Nanobody edits at a site on a phage portal protein

A helix-borne histidine was the most distinctive residue of this site on the target, a phage portal protein. Hydrophobic side chains lay beside it, with charged ones farther out. All structures and binding changes described here came from computation, and none was checked by experiment.

Target sequence: MSDLSVFFAQNASIEVTEEVVVSERFKAKDSTQPVPWKLRSMTEEEDEYIRKAVTKRVKGKNGVYTTETDHNEYLAKLAVTSVVFPNLKDVDLQKSYGVLGAESLLRKMLLPGEYTTLLQKVQEINGFDKDMNELVDEVKN

Starting nanobody sequence: QVQLQESGGGLVQAGGSLRLSCAASGSWSSQKRMGWYRQAPGKQREFVAISKGDKTKLAGSVKGRFTISRDNAKNTVYLQMNSLEPEDTAVYYCNVRLFRFDYWGQGTQVTVSA

Here is the predicted structure of the unmutated complex.
């Protein structure tokens, strides 16, 4: 048998982490450099849990049930799950923005373009749409 | 359930132009990838163009002739096809992808006669 030891949970680096600049607006005292955010990858089990949470059955016009997915909520939950730092679940941080909950916190903290940047990095660290990493240049359409 | 409404296909003479559109029903993030693939008889489905955010990519065989654009408010993607050639004849499929969610249209026939 080949050696399975590298695949055991205690021996594997299961989680990929990455520091990324999401926003230029958060800087340490006396620093001109933005504080990077720390992201982590998630397991298939975590992604499945989120997908189930945002997908519901709805009754269609002919009485046949179909599924509906709230794609915006999916992305919000995925982003909250991926952010290790800052701790979006910190109660004092949430209170400083006048909100409850990590998803609301993200919406208060980030400009729309910064939120888009975060979602792009979350997609990349989890290996979604690997062929999209080849979209490096805008080609005049 | 997501539905993709494709339109704009048809018969055109070589050198002509067509514009395809595809609207995705439902609620969507601006982070969705929208694009076009095509399948000629007897061939595998091939990439034509994709758009995600403010980025686009086109297949080399269509660069300079095709243009992809999108209207995020309408969740609609367009493929402007100019200088059409007989080898562009295929069924063109709309694709919308958001992370693990991957949706395909039924396809629209484009036929370019010599």
């Amino acid at each position: 048998m080949s050696d399975l030891s590298v695949f055991f949970a205690q021996n594997a680096s299961i989680e990929v982490t990455e520091e990324v600049v999401v926003s230029e607006r958060f800087k340490a005292k006396d620093s001109t450099q933005p504080v990077p955010w720390k992201l982590r990858s998630m397991t298939e089990e975590e992604d499945e849990y989120i997908r189930k949470a945002v997908t519901k059955r709805v009754k269609g016009k002919n009485g046949v049930y179909t599924t509906e997915t709230d794609h915006n909520e999916y992305l919000a939950k995925l982003a909250v799950t991926s952010v290790v730092f800052p701790n979006l679940k910190d109660v004092d941080l949430q209170k400083s923005y006048g909100v409850l909950g990590a998803e609301s916190l993200l919406r208060k903290m980030l400009l729309p373009g910064e939120y888009t940047t975060l979602l792009q990095k979350v997609q990349e660290i989890n290996g979604f749409d690997k062929d999209m990493n080849e979209l490096v240049d805008e080609v005049k359409n | 359930q997501v539905q993709l409404q494709e339109s704009g296909g048809g018969l055109v003479q070589a050198g002509g132009s067509l514009r395809l559109s595809c609207a995705a029903s439902g609620s969507w993030s601006s982070q969705k990838r929208m694009g076009w693939y095509r399948q000629a008889p007897g061939k595998q489905r091939e990439f034509v163009a994709i758009s995600k955010g403010d980025k686009t990519k086109l297949a080399g065989s269509v660069k300079g002739r095709f243009t992809i654009s999108r209207d995020n408010a309408k969740n609609t993607v367009y493929l402007q096809m100019n200088s059409l050639e007989p080898e562009d004849t295929a069924v063109y499929y709309c694709n919308v992808r958001l992370f693990r969610f991957d949706y395909w249209g039924q396809g629209t026939q484009v036929t370019v006669s010599a």

Residues are numbered sequentially along each chain, without an antibody scheme. At the start, the binder's CDR1 and CDR3 loops met around target His71, while CDR2 reached target Gln123, Met132 and Leu135. Each candidate was made by editing the best binder so far, called the reference, and was compared with it.

Candidate 1. The CDR3 edits p.Arg100Gln, p.Phe101His and p.Tyr103Asp came out far behind in the prediction. Binder Arg100 had formed salt bridges with target Glu44 and Asp47, Phe101 had rested against target Arg51, Thr69, His71 and Tyr74, and Tyr103 had hydrogen-bonded to target His71. The candidate could not be placed reliably, so its contacts were unknown and no single edit could be blamed.

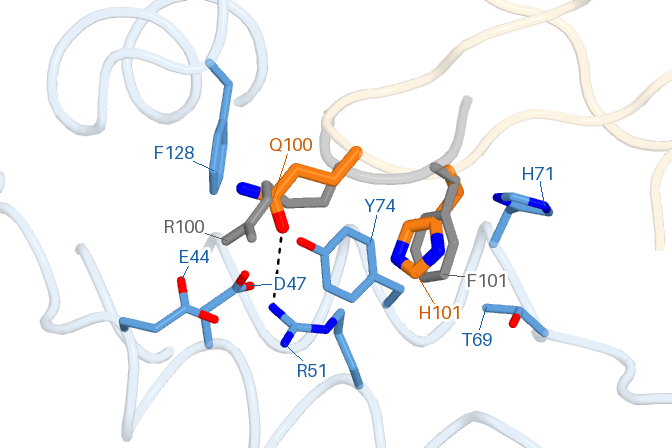
Edits p.Phe101His and p.Arg100Gln near target Asp47, Arg51, His71 and Tyr74, with old side chains gray, new ones orange and target residues blue. Only one of the repeated predictions is pictured each time, with dashes for its possible hydrogen bonds; the discussion ignores those that don't recur across predictions.

Candidate 2. With p.Thr56Asn, p.Arg100Leu and p.Tyr103Phe, the design ranked far worse. Binder Thr56, in CDR2, had made no lasting contact. Leucine removed the charge facing the target's acids, and phenylalanine lacked the tyrosine hydroxyl. Either loss might have mattered, but no dependable pose emerged to tell.

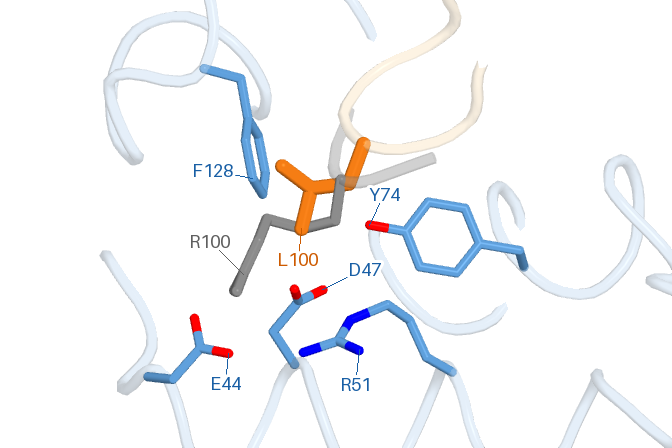
Edit p.Arg100Leu with target Glu44, Asp47, Arg51, Tyr74 and Phe128.

Candidate 3. On its own, p.Arg100Tyr was predicted to impair binding. The binder's arginine had paired with the acids and leaned on target Phe128, though it also sat near the like charge of target Arg51. The new pose was uncertain, but a rigid, bulky ring may have fitted this polar spot poorly.

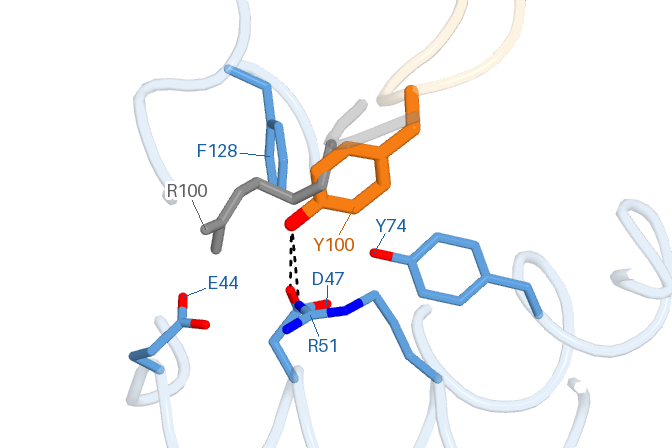
Edit p.Arg100Tyr with target Glu44, Asp47, Arg51 and Phe128.

Candidate 4. Combining p.Lys52His, p.Phe101Asp and p.Tyr103His gave a design that ranked worse. Binder Lys52, in CDR2, had hydrogen-bonded to target Gln123 and lain against Met132. Both CDR3 rings beside target His71 also became smaller, more polar groups. With the binding mode unresolved, these effects could not be separated.

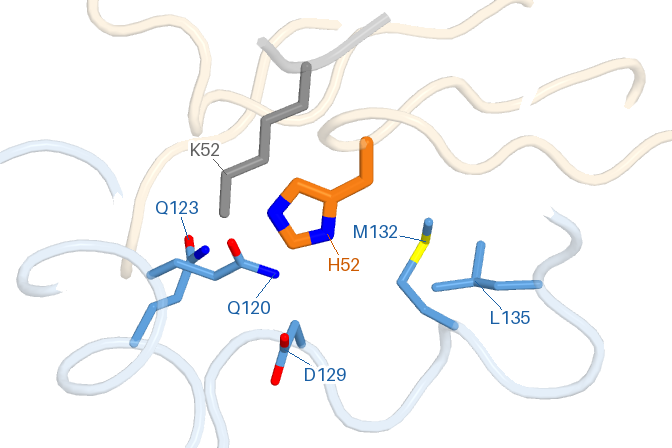
Edit p.Lys52His with target Gln120, Gln123, Met132 and Leu135.

Candidate 5. The pair p.Arg97Phe and p.Phe101Tyr came out behind in the prediction. Binder Arg97, in CDR3, had only grazed target Asp131, while tyrosine added a hydroxyl to the closely surrounded ring at position 101. The model gave no trustworthy placement, leaving the cause open.

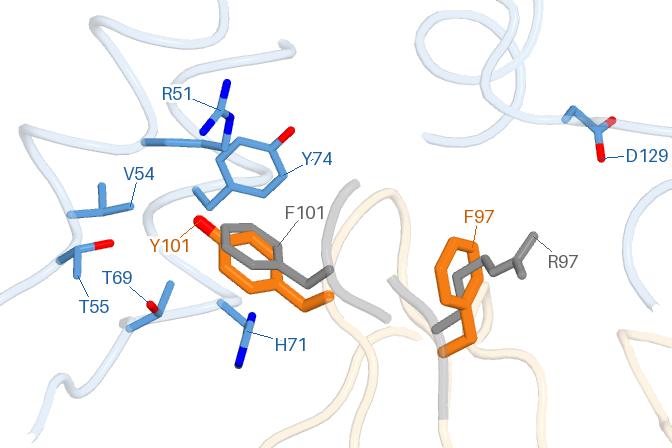
Edits p.Phe101Tyr and p.Arg97Phe with target Arg51, Val54, His71, Tyr74 and Asp129.

Candidate 6. Edits p.Ser27Asp and p.Leu98Lys were predicted to impair binding. Binder Ser27, in CDR1, had made a backbone hydrogen bond to target His71, and Leu98, in CDR3, had sat against target His71 and Leu75. A charge on that largely nonpolar surface was a plausible cost, although the pose was doubtful and both residues changed together.

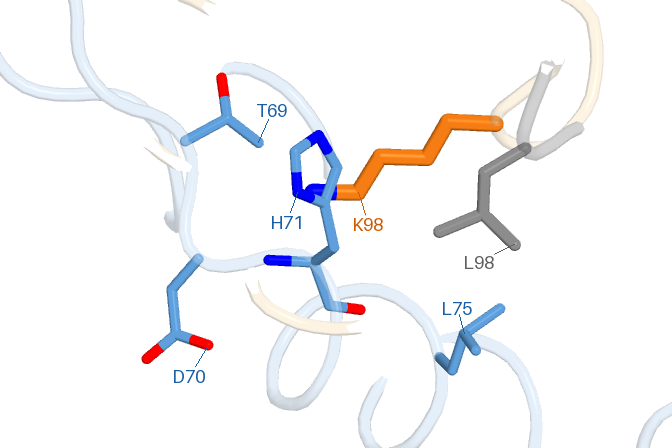
Edit p.Leu98Lys, overlaid on the earlier design's pose, with target Asp70, His71 and Leu75.

Candidate 7. The CDR2 edits p.Asp54Ser and p.Leu58Phe ranked about level with the reference. Binder position 54 had no persistent partner before or after, and position 58 lost only a glancing touch on target Val139. The starting design remained the reference.

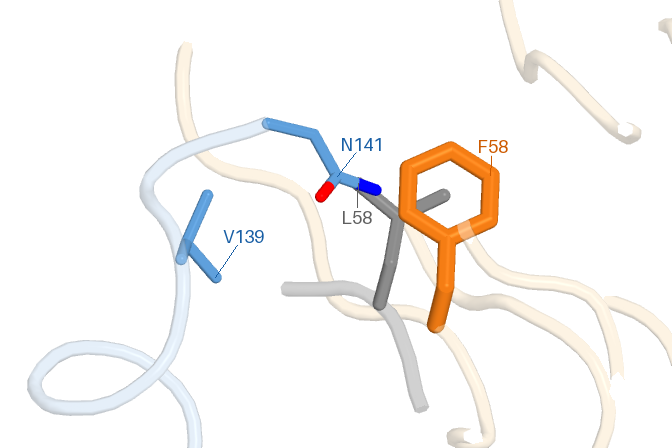
Edit p.Leu58Phe with target Val139 and Asn141.

Candidate 8. The single edit p.Phe101Val ranked far worse. Valine kept the position hydrophobic but removed the ring that had spanned target Arg51, Thr69, His71 and Tyr74. No reliable pose was found, yet the result suggested that this patch needed a broad, flat side chain.

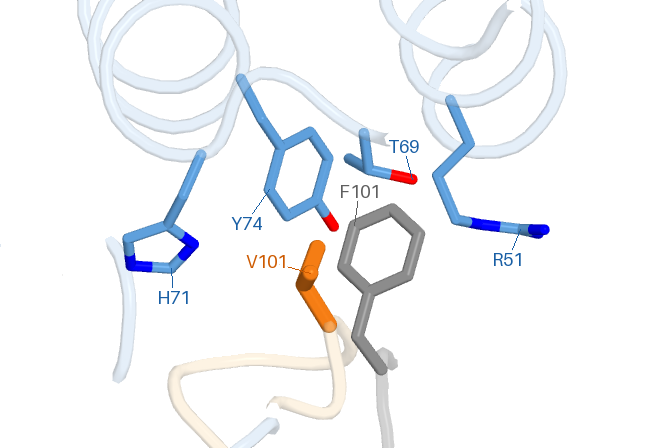
Edit p.Phe101Val with target Arg51, Thr69, His71 and Tyr74.

Candidate 9. Together, p.Ser27Thr, p.Thr56Ile and p.Tyr103Phe came out behind in the prediction. Binder positions 27 and 103 had both hydrogen-bonded to target His71, whereas position 56 had no regular partner. As in candidate 2, the tyrosine hydroxyl was gone, but the other edits and an unsettled pose kept it only a suspect.

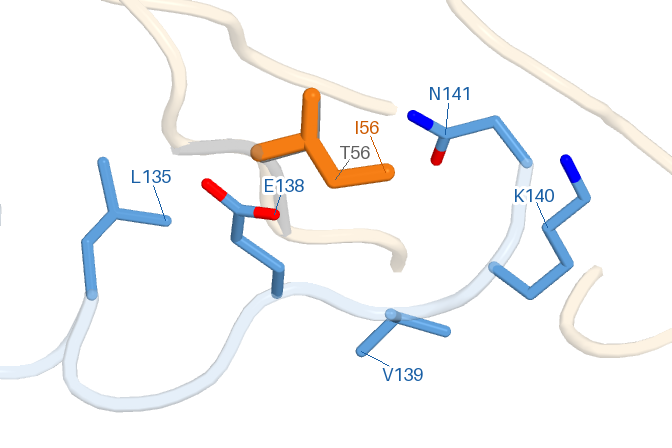
Edit p.Thr56Ile, overlaid on the earlier design's pose, with target Leu135, Glu138 and Val139.

Candidate 10. Edits p.Arg33Ile, p.Lys52Phe and p.Phe99Gly were predicted to improve binding greatly. In CDR3, binder Phe99 had pressed against target Tyr74, Leu75, Leu78, Gln123 and Phe128; glycine instead made a backbone hydrogen bond to Gln123. In CDR1, binder position 33 gave up a salt bridge with target Asp131 and settled against Asp129, while the new Phe52 lay across target Gln120, Gln123, Glu124 and Asp129.

The pose shifted, adding hydrogen bonds from the binder's Gln31 backbone to target Gln123 and from framework Tyr37 to target Asp131, plus a salt bridge from binder Lys55 to target Glu124. Removing the ring at position 99 may have allowed this reseating, but the gain belonged to the edits jointly. This became the reference.

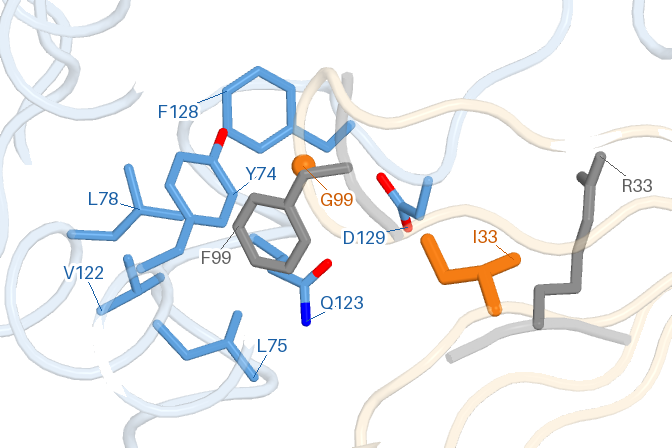
Edits p.Phe99Gly and p.Arg33Ile with target Tyr74, Leu75, Gln123, Phe128 and Asp129.

Candidate 11. Adding p.Arg100Ser ranked better. The binder lost its salt bridges to target Glu44 and Asp47, but serine hydrogen-bonded to target Asp47, Arg51 and Tyr74 and kept the contact with Phe128. A small hydroxyl, able to donate and accept, probably suited these mixed charges and relieved repulsion from Arg51. The earlier replacements here had been larger and were tried on the starting design. The serine was carried forward.

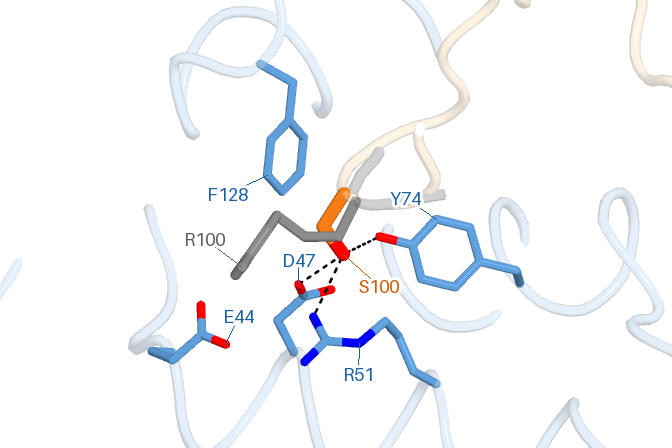
Edit p.Arg100Ser with target Asp47, Arg51, Tyr74 and Phe128.

Candidate 12. With p.Gly99Val, the design came out behind in the prediction. Valine touched target Tyr74, Leu78, Gln123 and Phe128, but glycine's backbone bond to Gln123 disappeared. The pose moved, and despite some new contacts, binder Gln31 lost its own backbone bond to target Gln123 and Ile33 left target Asp129. The side chain seemed to obstruct the close fit.

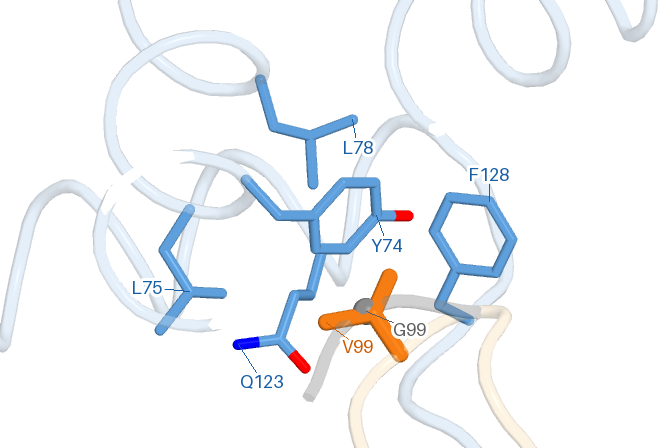
Edit p.Gly99Val with target Tyr74, Leu78, Gln123 and Phe128.

Candidate 13. The edit p.Gly99Leu was predicted to impair binding severely. Leucine met the same target residues as valine and likewise lost the backbone bond. As the binder shifted, it gained contacts elsewhere, but Gln31, Ile33 and Phe52 parted from target Thr116, Asp129 and Glu124, respectively. Filling this hydrophobic spot apparently cost more than it returned, and glycine stayed.

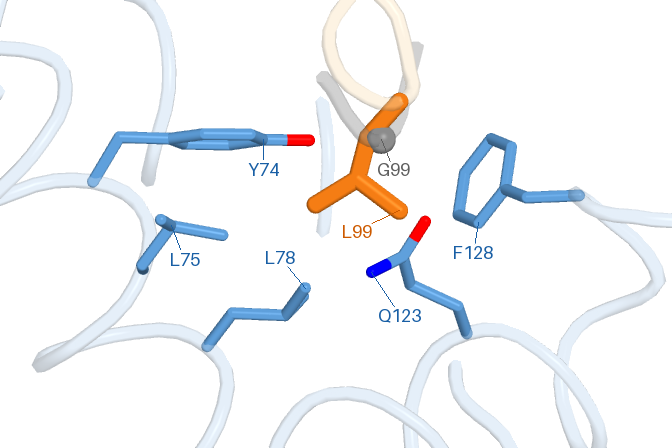
Edit p.Gly99Leu with target Tyr74, Leu78, Gln123 and Phe128.

Candidate 14. Making p.Asp54Asn left the prediction essentially unchanged. The binder's aspartate had merely brushed target Gln120, and asparagine found no stable partner, so the charge appeared to matter little. The edit was not kept.

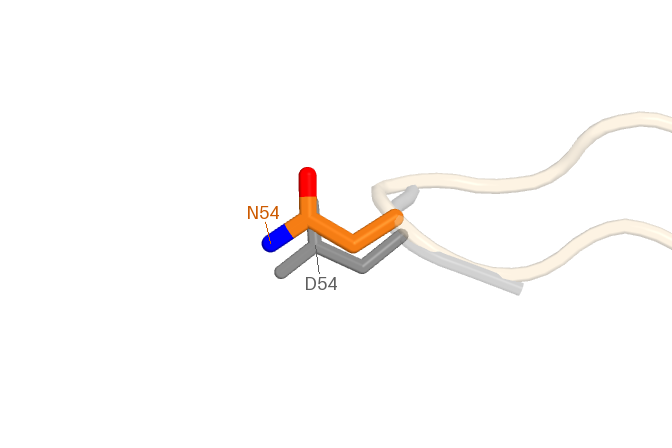
Edit p.Asp54Asn, with no target residue near enough to be drawn.

Candidate 15. Edits p.Trp28Leu and p.Lys57Asn came out ahead in the prediction. In CDR1, leucine kept only a trace of tryptophan's contact with target His71. In CDR2, the lysine had been unengaged in the reference, whereas asparagine hydrogen-bonded to the backbone of target Asp131 and touched Met132. Binder Gln1 also gained contacts with target Glu68 and Thr69, and Gln31 with target Leu75. The short amide may have helped, but neither edit was tested alone. Both entered the reference.

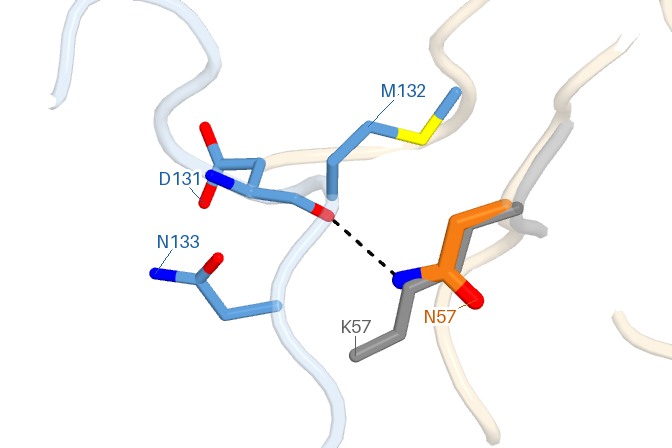
Edit p.Lys57Asn with target Asp131, Met132 and Asn133.

Candidate 16. The lone edit p.Leu98Asp ranked far worse. Aspartate still touched target His71, but binder Arg97 lost a hydrogen bond to the backbone of target Lys130, and binder Gln1 and Ile50 lost contacts too. Partly burying a charge near target Leu75 was probably costly, consistent with the lysine in candidate 6.

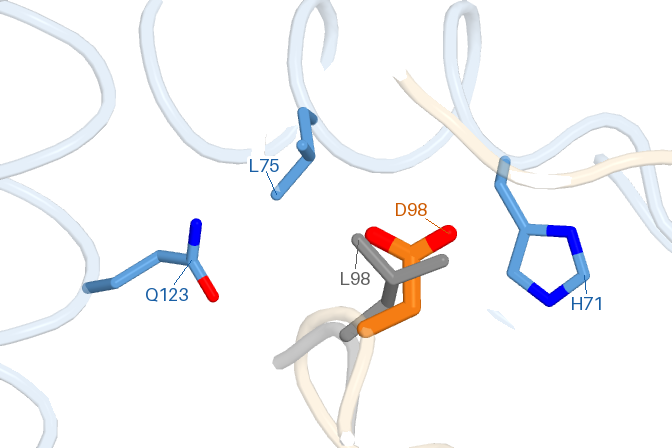
Edit p.Leu98Asp with target His71, Leu75 and Gln123.

Candidate 17. The set p.Ser29Phe, p.Ser30Ala, p.Lys32Tyr and p.Leu98Ile was predicted to improve binding. Binder Ile98 reached target Leu75 as well as His71, and Ala30, where serine had been unengaged, made a backbone hydrogen bond to target Gln120. Neither new CDR1 ring held a steady contact, so the contacts did not explain their role.

In the shifted pose, binder Gln31 bonded to the backbone of target Thr116 and Gln120, and Leu28 met target Asn72. Binder Ser27 lost its backbone bond to target His71, and Ile50 left target Asp131 and Met132. No edit could be credited alone, and the whole set was kept.

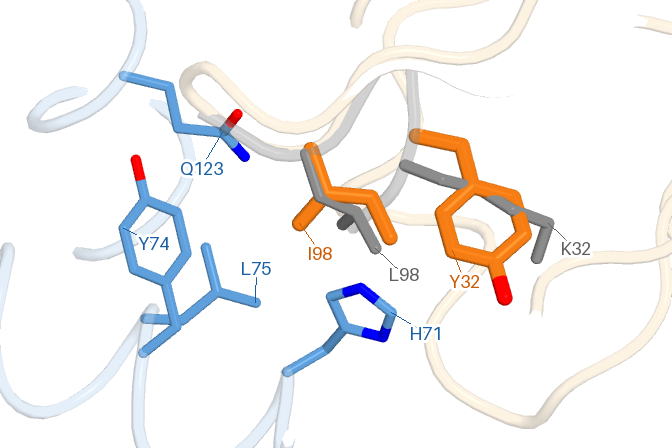
Edits p.Leu98Ile and p.Lys32Tyr with target His71, Tyr74, Leu75 and Gln123.

Candidate 17 was the best design overall. It came out far ahead of the start in the prediction, with a confidently modelled interface.

Final nanobody sequence: QVQLQESGGGLVQAGGSLRLSCAASGSLFAQYIMGWYRQAPGKQREFVAISFGDKTNLAGSVKGRFTISRDNAKNTVYLQMNSLEPEDTAVYYCNVRIGSFDYWGQGTQVTVSA

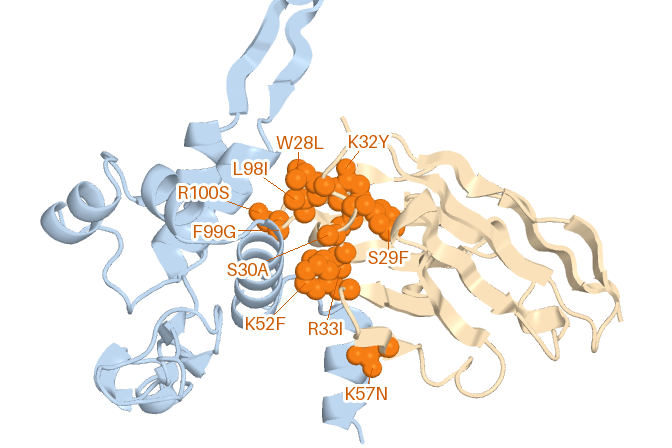
The final complex, with the target pale blue, the binder pale orange and side chains that differ from the start as orange spheres.

For this target, the predictions favored a CDR3 with a branched hydrophobic residue at position 98 against target His71 and Leu75, glycine at 99 beside target Gln123, a small hydroxyl at 100 between target Asp47 and Arg51, and phenylalanine at 101 against target His71 and Tyr74. Binder Tyr103 bonded to target His71 and looked worth keeping, though it was never edited alone.

With less direct evidence, they favored binder Gln31 bonding along the target helix from Thr116 to Gln123, and nonpolar residues at binder positions 33 and 52 against target Asp129. Binder Tyr37, Lys55 and Asn57 supplied polar partners for target Asp131, Glu124 and Glu134, respectively, while binder position 54 mattered little. The predictions disfavored charge at binder position 98, added bulk at 99, a bulky ring at 100 and loss of the ring at 101.